# Fitting an antibody to a methionine-rich loop on a DUF6950 protein

The site on this DUF6950 domain-containing protein from Hyphomicrobiales poses a mixed chemical problem. One loop carries a proline and two methionines, which offer greasy surface, right beside a glutamine, an arginine and backbone groups that need polar partners. A binder has to cover the first kind without stranding the second.

Target sequence: MRIKGWERELRLVVEKHIALPSAYGISDCYIIADDAVEAVTGKRMFTGARGYRTAAGAAKKLRKRGFLTVADAFAARFAEIPAMMAQRGDIGVIHQPNGDVTGGVFTGLGFFTRDGDRAVFLPCTDVARAFRVD

Starting antibody Fv: VH: EVQLQQSGTVLARPGASVKMSCEASGYDFTGYSAHWVKQRPGQGLEWIGAINLDIGSTSYIQKFKGKAKLTAVTSTTSVYMELSSLTNEDSAVYYCTLINADDYSQYWGQGTLVTVSA VL: EIVLTQSPVTLSVTPGDSVSLSCRASRDVSKFVHWFQQTSHESPRLLIKYASELVSGIPSRFSGSGSGTDFTLSINSVETEDFGMYFCQQLLGSTVTFGGGTKLEIK

Folding the sequences together gives this model.
């Protein structure tokens, strides 16, 4: 189910988000993961899940679909896999100490996500849950 | 069929280091993770750690952090484990295993016997 | 780290008996428990993946069940080649653990 040339498309997603500031609906943990899914499969995860500009708007989009966190959204679309078995192009979440759930995508440079105002690569061993993108 | 060939028996002194190998035949192994498992005589299986062959990340159980070091060479489809500061407690058979990331299918090497004696 | 506790430690049976082996996890591991067989002096062999999925090539007398913390491997009508060690394994996050094993031996 992965499209031909998905590796290059994923690299372009990473480059795009490195160049962007953190902003809900433009470059955040859901948008990064959803852009990665589109790069890998040719399709976005859910119709109408974008179009928010704030944290409250993002949460509202999730609640309309019955999701509490981005992890619920990922689990509804893709099969959960052991985090250590994730491959490049798979998506996952990190559980922050404050209880926040942060989404991202596995890459050859680490787990790509947002940390405050910056896009970052975190150790893949920090990932709590992973999902097979295919 | 995948076959894993592990390096031969090691006789080592306390305090030494050993590096053992696990070579896969006939496969693009980047779709796998490589795991190392310790088994002392008459004992159960003890997981040491793994290297993700697609991403390159490593993971270790706490007991083996700083004790075991996993590396891989994609061009030769080989995985290595180095154990440092050997003691008598390190005398065991060490298995390598490749686990497919998609379907969880697994291939096991024949084991490498390490004997540590003064 | 997640501890897997297997029981019983040893199970003595006659060929033809049906048996169940228990594996209990110290915390919820969902369905990410796998079962292995090890006969003497051989590498372990995967029997059941994801708690209940029978691996291709494994006889249908083997089955697995459970989720969360309590898992069972069942062997319906034990055959002579089934005697040996059985291990459960969890692989949920970034580390793997094995249970201590159950020895299945001839009575």
């Amino acid at each position: 189910m992965r499209i031909k040339g998905w590796e290059r498309e994923l690299r372009l997603v990473v480059e795009k988000h490195i160049a962007l500031p953190s902003a809900y609906g433009i470059s955040d943990c859901y948008i990064i993961a959803d852009d990665a899914v589109e790069a890998v499969t040719g399709k976005r995860m859910f119709t109408g899940a974008r179009g928010y500009r704030t944290a409250a708007g993002a949460a509202k989009k999730l609640r309309k679909r019955g999701f509490l966190t981005v992890a619920d959204a990922f689990a509804a679309r893709f099969a959960e896999i052991p985090a250590m078995m994730a491959q490049r192009g798979d998506i996952g979440v990190i559980h922050q100490p404050n209880g926040d759930v942060t989404g991202g995508v596995f890459t050859g440079l680490g787990f790509f996500t947002r940390d405050g105002d910056r896009a970052v690569f975190l150790p893949c061993t920090d990932v709590a849950r992973a999902f097979r993108v295919d | 069929e995948v076959q894993l060939q592990q390096s031969g028996t090691v006789l080592a002194r306390p305090g030494a280091s050993v590096k053992m190998s696990c070579e896969a035949s006939g496969y693009d192994f980047t779709g796998y993770s490589a795991h190392w498992v310790k088994q002392r005589p008459g004992q159960g299986l003890e997981w040491i750690g793994a290297i993700n062959l697609d991403i390159g990340s490593t993971s270790y159980i706490q007991k083996f952090k700083g004790k075991a070091k996993l590396t891989a060479v994609t061009s030769t489809t080989s995985v290595y484990m180095e154990l440092s500061s050997l003691t008598n407690e390190d005398s065991a058979v060490y298995y390598c295993t490749l686990i497919n990331a998609d379907d969880y299918s697994q291939y096991w090497g024949q084991g490498t016997l390490v004997t540590v004696s003064a | 780290e997640i501890v897997l506790t297997q029981s019983p430690v040893t199970l003595s049976v006659t060929p033809g008996d049906s048996v169940s082996l228990s594996c209990r996890a110290s915390r919820d591991v969902s369905k990410f428990v796998h079962w292995f067989q090890q006969t003497s002096h051989e590498s372990p062999r995967l029997l059941i993946k994801y708690a209940s999925e029978l691996v291709s090539g494994i006889p249908s007398r083997f089955s697995g069940s459970g989720s969360g913390t309590d898992f069972t491997l069942s062997i319906n009508s034990v055959e002579t080649e089934d005697f040996g060690m059985y291990f459960c394994q969890q692989l949920l996050g970034s580390t793997v653990t094995f249970g201590g094993g159950t020895k299945l031996e001839i009575k």

All structures and outcomes here are computed, not measured. Numbering runs sequentially along each chain, with no antibody scheme. Antibody residues are marked VH or VL, and unmarked residues are the target's.

## Trial 1: VH T58I and VL S94N

VH T58, in CDR-H2, grazes T125, while VL S94, in CDR-L3, brushes M84 and T125. With both mutations, predicted affinity is higher, and the variant becomes the current lead.

VL N94 packs against T125 and hydrogen-bonds to the backbone of T125 and V127, and VH I55 picks up R88. VH I58 remains peripheral. The asparagine's longer reach plausibly helps, though neither mutation is tested alone.

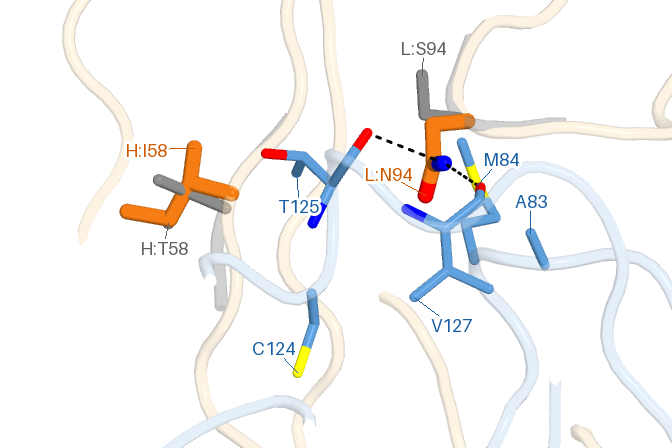
VL S94N and VH T58I near M84, T125 and V127, with old side chains gray, new ones orange and target residues blue. Here and below, any dashes link polar atoms that lie close in one sampled model; the text goes by what most predictions agree on, which may be fewer bonds.

## Trial 2: VH D54W and VL G93F

VH D54, in CDR-H2, packs on Q87 and holds R88 through a salt bridge and a hydrogen bond to its backbone. VL G93, in CDR-L3, pairs backbone to backbone with A83 and M84. The result is a large predicted loss.

VH W54 keeps only the Q87 contact, VL F93 loses the backbone bonds, and nearby packing loosens. Either swap could be responsible, since both trade directional bonds for aromatic bulk.

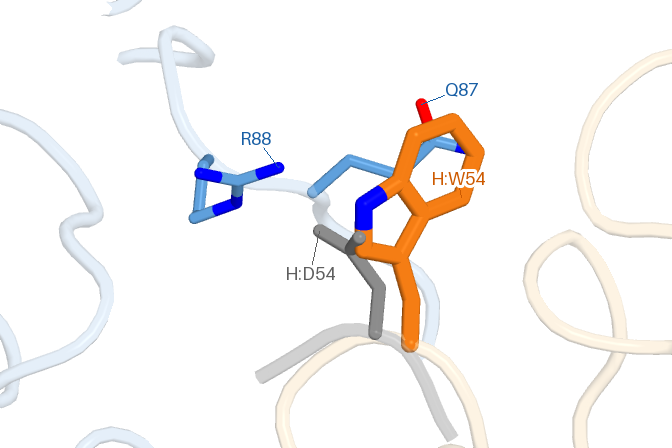
VH D54W beside Q87 and R88.

## Trial 3: VH N52E and VH S59Q

In CDR-H2, VH N52 hydrogen-bonds to the backbone of M84 and A86, and VH S59 skims T125. Predicted affinity falls sharply.

The variant cannot be placed reliably, so its contacts are unknown. Glutamate is longer than asparagine and lacks its amide donor, which may spoil the backbone bonds, but VH Q59 could also contribute.

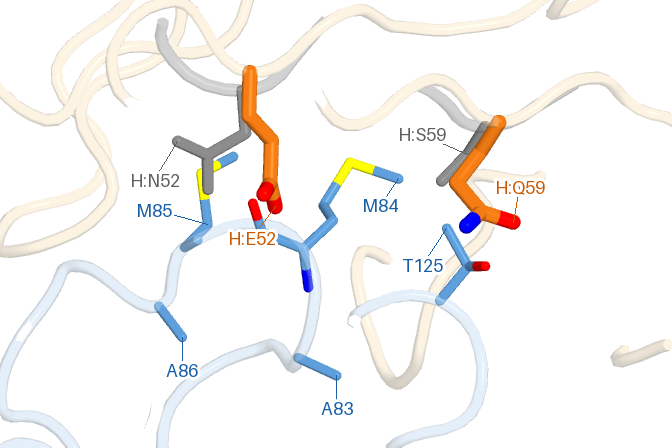
VH N52E and VH S59Q, overlaid on the earlier design's pose, near M84, A86 and T125.

## Trial 4: VH S57Y

VH S57, also in CDR-H2, lies lightly against C124 and T125. Tyrosine here is predicted to impair binding.

The ring packs on M84, C124 and T125, but VL N94 loses its T125 packing and V127 bond, and VL L92 its backbone bond to A83. The added bulk seems to cost CDR-L3 more than it earns.

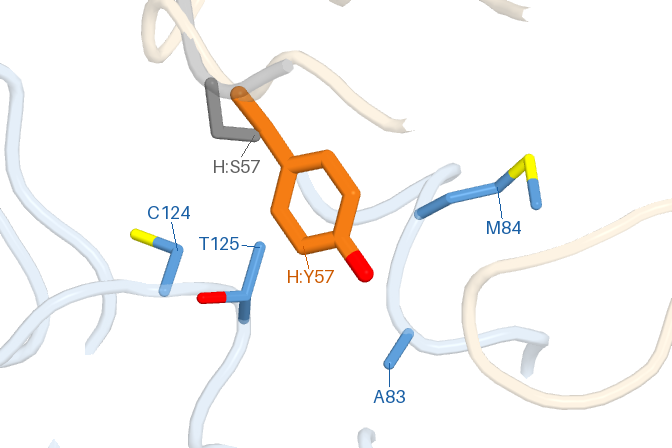
VH S57Y with A83, M84, C124 and T125.

## Trial 5: VH G31R and VL G93E

VH G31, in CDR-H1, just reaches Q87, and VL G93 makes its backbone bonds to A83 and M84. Predicted affinity is essentially unchanged.

VH R31 and the VH T30 backbone both bond to Q87, but the new positive charge sits near R132. VL E93 keeps only the M84 bond. Gains and costs may cancel.

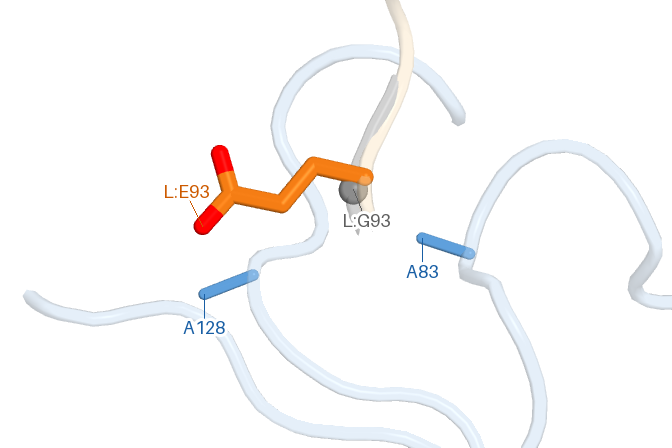
VL G93E near A83 and A128.

## Trial 6: VH I55L

VH I55, in CDR-H2, rests on Q87, R88, F106 and C124. Leucine brings a predicted gain and gives the next lead.

VH L55 keeps all those partners and adds A86. The two side chains are equal in size, so moving the branch one carbon outward probably improves the fit.

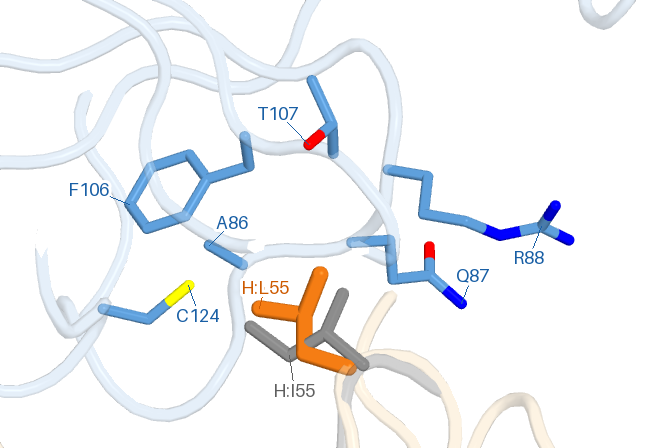
VH I55L among A86, Q87, R88, F106 and C124.

## Trial 7: VH H35V

VH H35, at the end of CDR-H1, makes glancing contact with M84 and M85. Valine leaves predicted affinity about level, so the lead stands.

VH V35 has no lasting target contact, and VH W47 and VL L91 come off M84. VH S33 now packs on M85 and bonds to the M84 backbone, perhaps compensating.

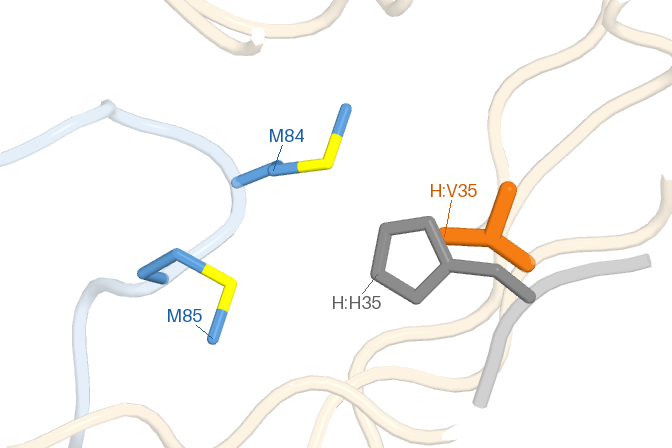
VH H35V beside M84 and M85.

## Trial 8: VH H35L and VH A101F

VH H35 borders the methionines. VH A101, in CDR-H3, packs on M85 and Q87 while its backbone bonds to R132. The pair makes no clear difference to predicted binding.

VH F101 has the same partners as alanine, and VH L35 falls out of contact. VH S33 again bonds to M84, while VH Y104 leaves M85. Contacts appear to be reshuffled without net benefit.

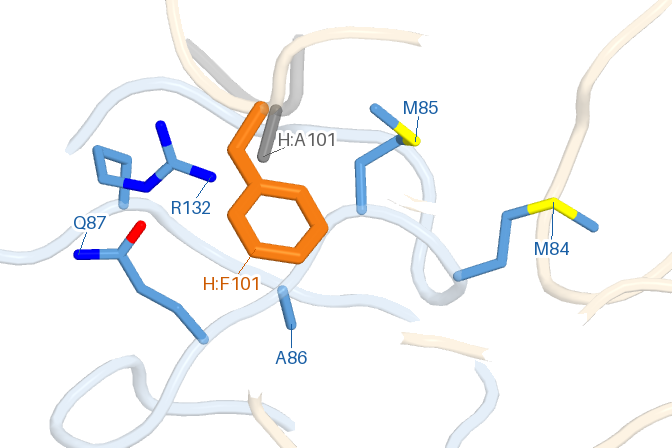
VH A101F near M85, Q87 and R132.

## Trial 9: VH A101L and VL G93D

VH A101 still touches M85, Q87 and R132, and in the current lead VL G93 bonds to the M84 backbone. Together the mutations are predicted to improve binding, and both are carried forward.

VH L101 retains alanine's contacts, VH D102 gains a hydrogen bond to Q87, and VL Y50 settles on P82. However, VL D93 only brushes M84, and VL L92 loses its A83 bond. Leucine may fill the space beside M85 better, but the credit cannot be divided.

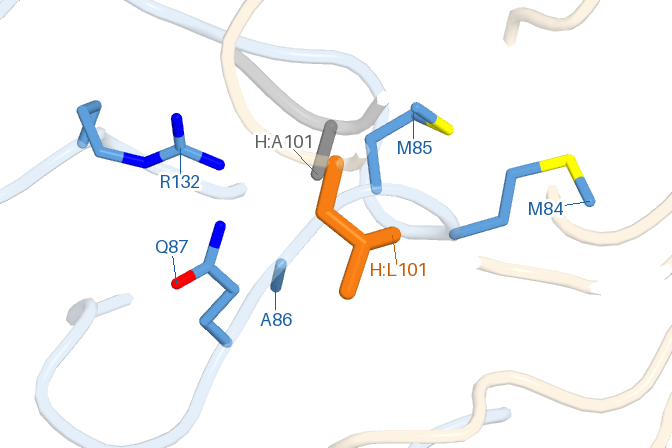
VH A101L near M85, Q87 and R132.

## Trial 10: VH N100D

VH N100, in CDR-H3, has only a faint contact with M85. With aspartate, predicted affinity is lower.

That faint contact persists, but VH D102 loses its Q87 bond. Another negative charge so close to VH D102 may disturb the loop indirectly.

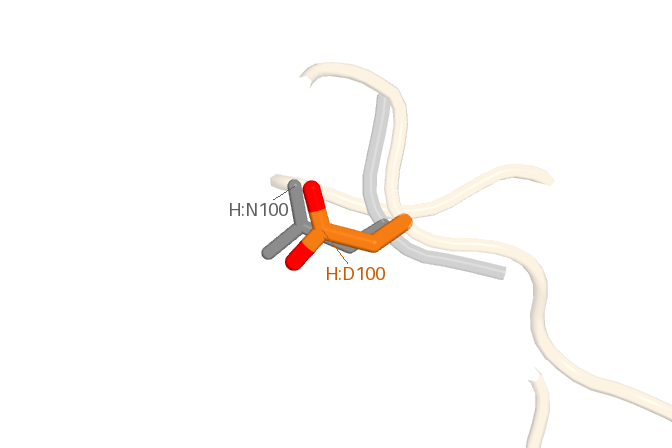
VH N100D, with no target residue close enough to draw.

## Trial 11: VH L101F and VH Y104R

Both CDR-H3 residues pack on M85, and VH L101 also contacts Q87 and R132. The combination gives a predicted loss.

VH F101 preserves those contacts, but VH R104 makes no stable ones, and the VH D102 bond to Q87 disappears. Losing the tyrosine ring from M85 is a plausible cause, though phenylalanine may also fit less well than leucine.

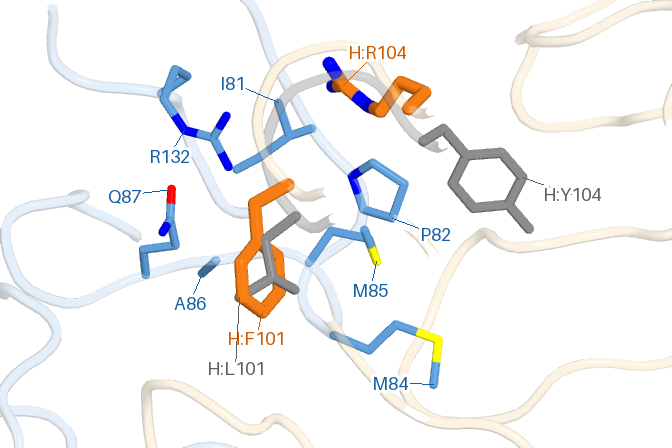
VH L101F and VH Y104R near M85, Q87 and R132.

## Trial 12: VH S33T and VH D102F

VH S33, in CDR-H1, grazes M85. VH D102, in CDR-H3, bonds to Q87 and forms a salt bridge with R132. Predicted binding holds roughly steady.

VH T33 packs on M85 and VH F102 lies against Q87 and R132, while VH L101 leaves Q87 and VL Y50 leaves P82. New packing may offset the lost polar bonds.

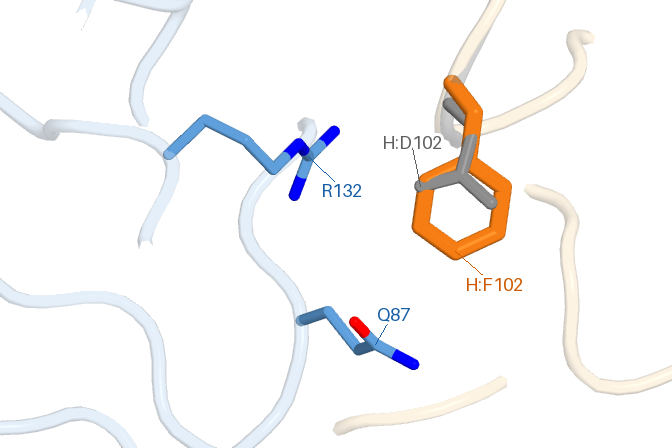
VH D102F against Q87 and R132.

## Trial 13: VH D102E

This mutation lengthens the acid that engages Q87 and R132. Predicted affinity hardly moves.

VH E102 only skims both residues. Along with the previous trial, this suggests that the salt bridge adds little net strength.

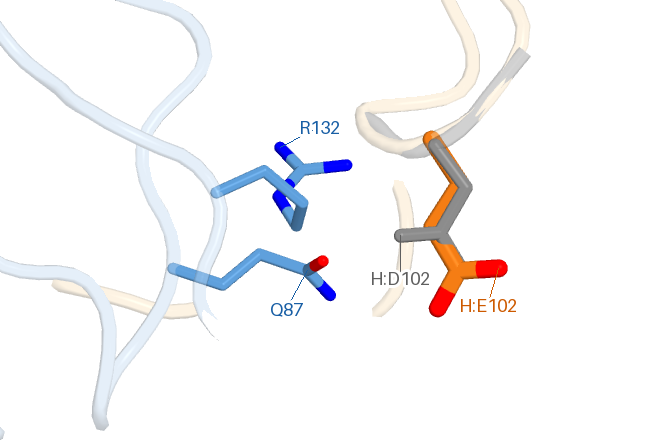
VH D102E beside Q87 and R132.

## Trial 14: VH I58F and VL L91S

VH I58 sits at the edge of T125, while VL L91, in CDR-L3, packs on P82, M84 and M85. There is no appreciable predicted gain or loss.

VH F58 stays marginal, and VL S91 keeps only light contact with P82 and M84. The contacts do not explain why shedding this packing costs so little.

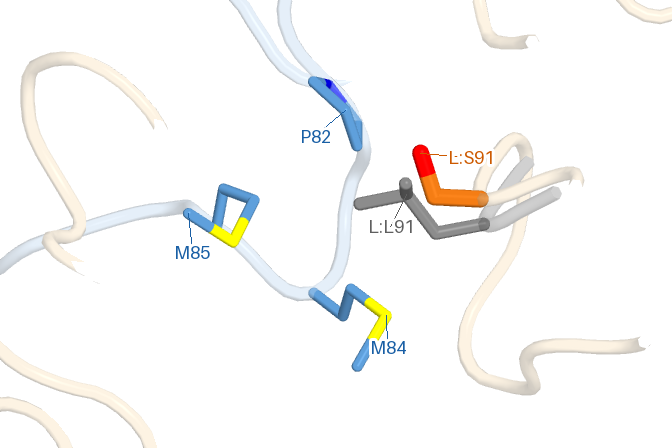
VL L91S near P82, M84 and M85.

## The final design

The best design is the lead from trial 9, carrying VH I55L, T58I and A101L with VL G93D and S94N. Its interface is confidently modelled, and its predicted affinity is far above that of the start.

Final sequence: VH: EVQLQQSGTVLARPGASVKMSCEASGYDFTGYSAHWVKQRPGQGLEWIGAINLDLGSISYIQKFKGKAKLTAVTSTTSVYMELSSLTNEDSAVYYCTLINLDDYSQYWGQGTLVTVSA VL: EIVLTQSPVTLSVTPGDSVSLSCRASRDVSKFVHWFQQTSHESPRLLIKYASELVSGIPSRFSGSGSGTDFTLSINSVETEDFGMYFCQQLLDNTVTFGGGTKLEIK

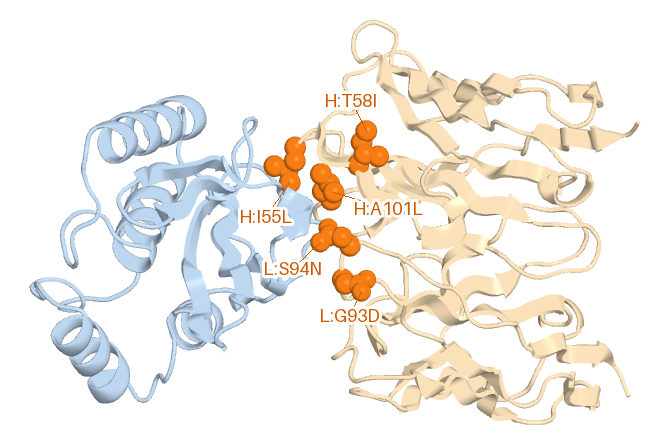
The final complex, with the target pale blue, the antibody pale orange and side chains that differ from the start as orange spheres.

## What this target wants

The predictions favor nonpolar cover for P82, M84 and M85, supplied here by VH W47, I99, L101 and Y104 and by VL F32, Y50, L91 and V96. The clearest single preference is leucine over isoleucine at VH 55, against A86, F106 and C124.

They also favor short polar side chains that reach the target's backbone: VH N52 for M84 and A86, VH D54 for R88 and its charge, and VL N94 for T125. These preferences, like those for VH L101 and Y104, rest on paired mutations. VH 35, 58 and 102 and VL 91 appear more forgiving.

The changes to avoid are tyrosine at VH 57 and aspartate at VH 100, each a predicted loss alone. Aromatics at VH 54 and VL 93, glutamate at VH 52 and arginine at VH 104 are also suspect. More contact does not guarantee better predicted binding, especially when it displaces a neighbor's hydrogen bonds.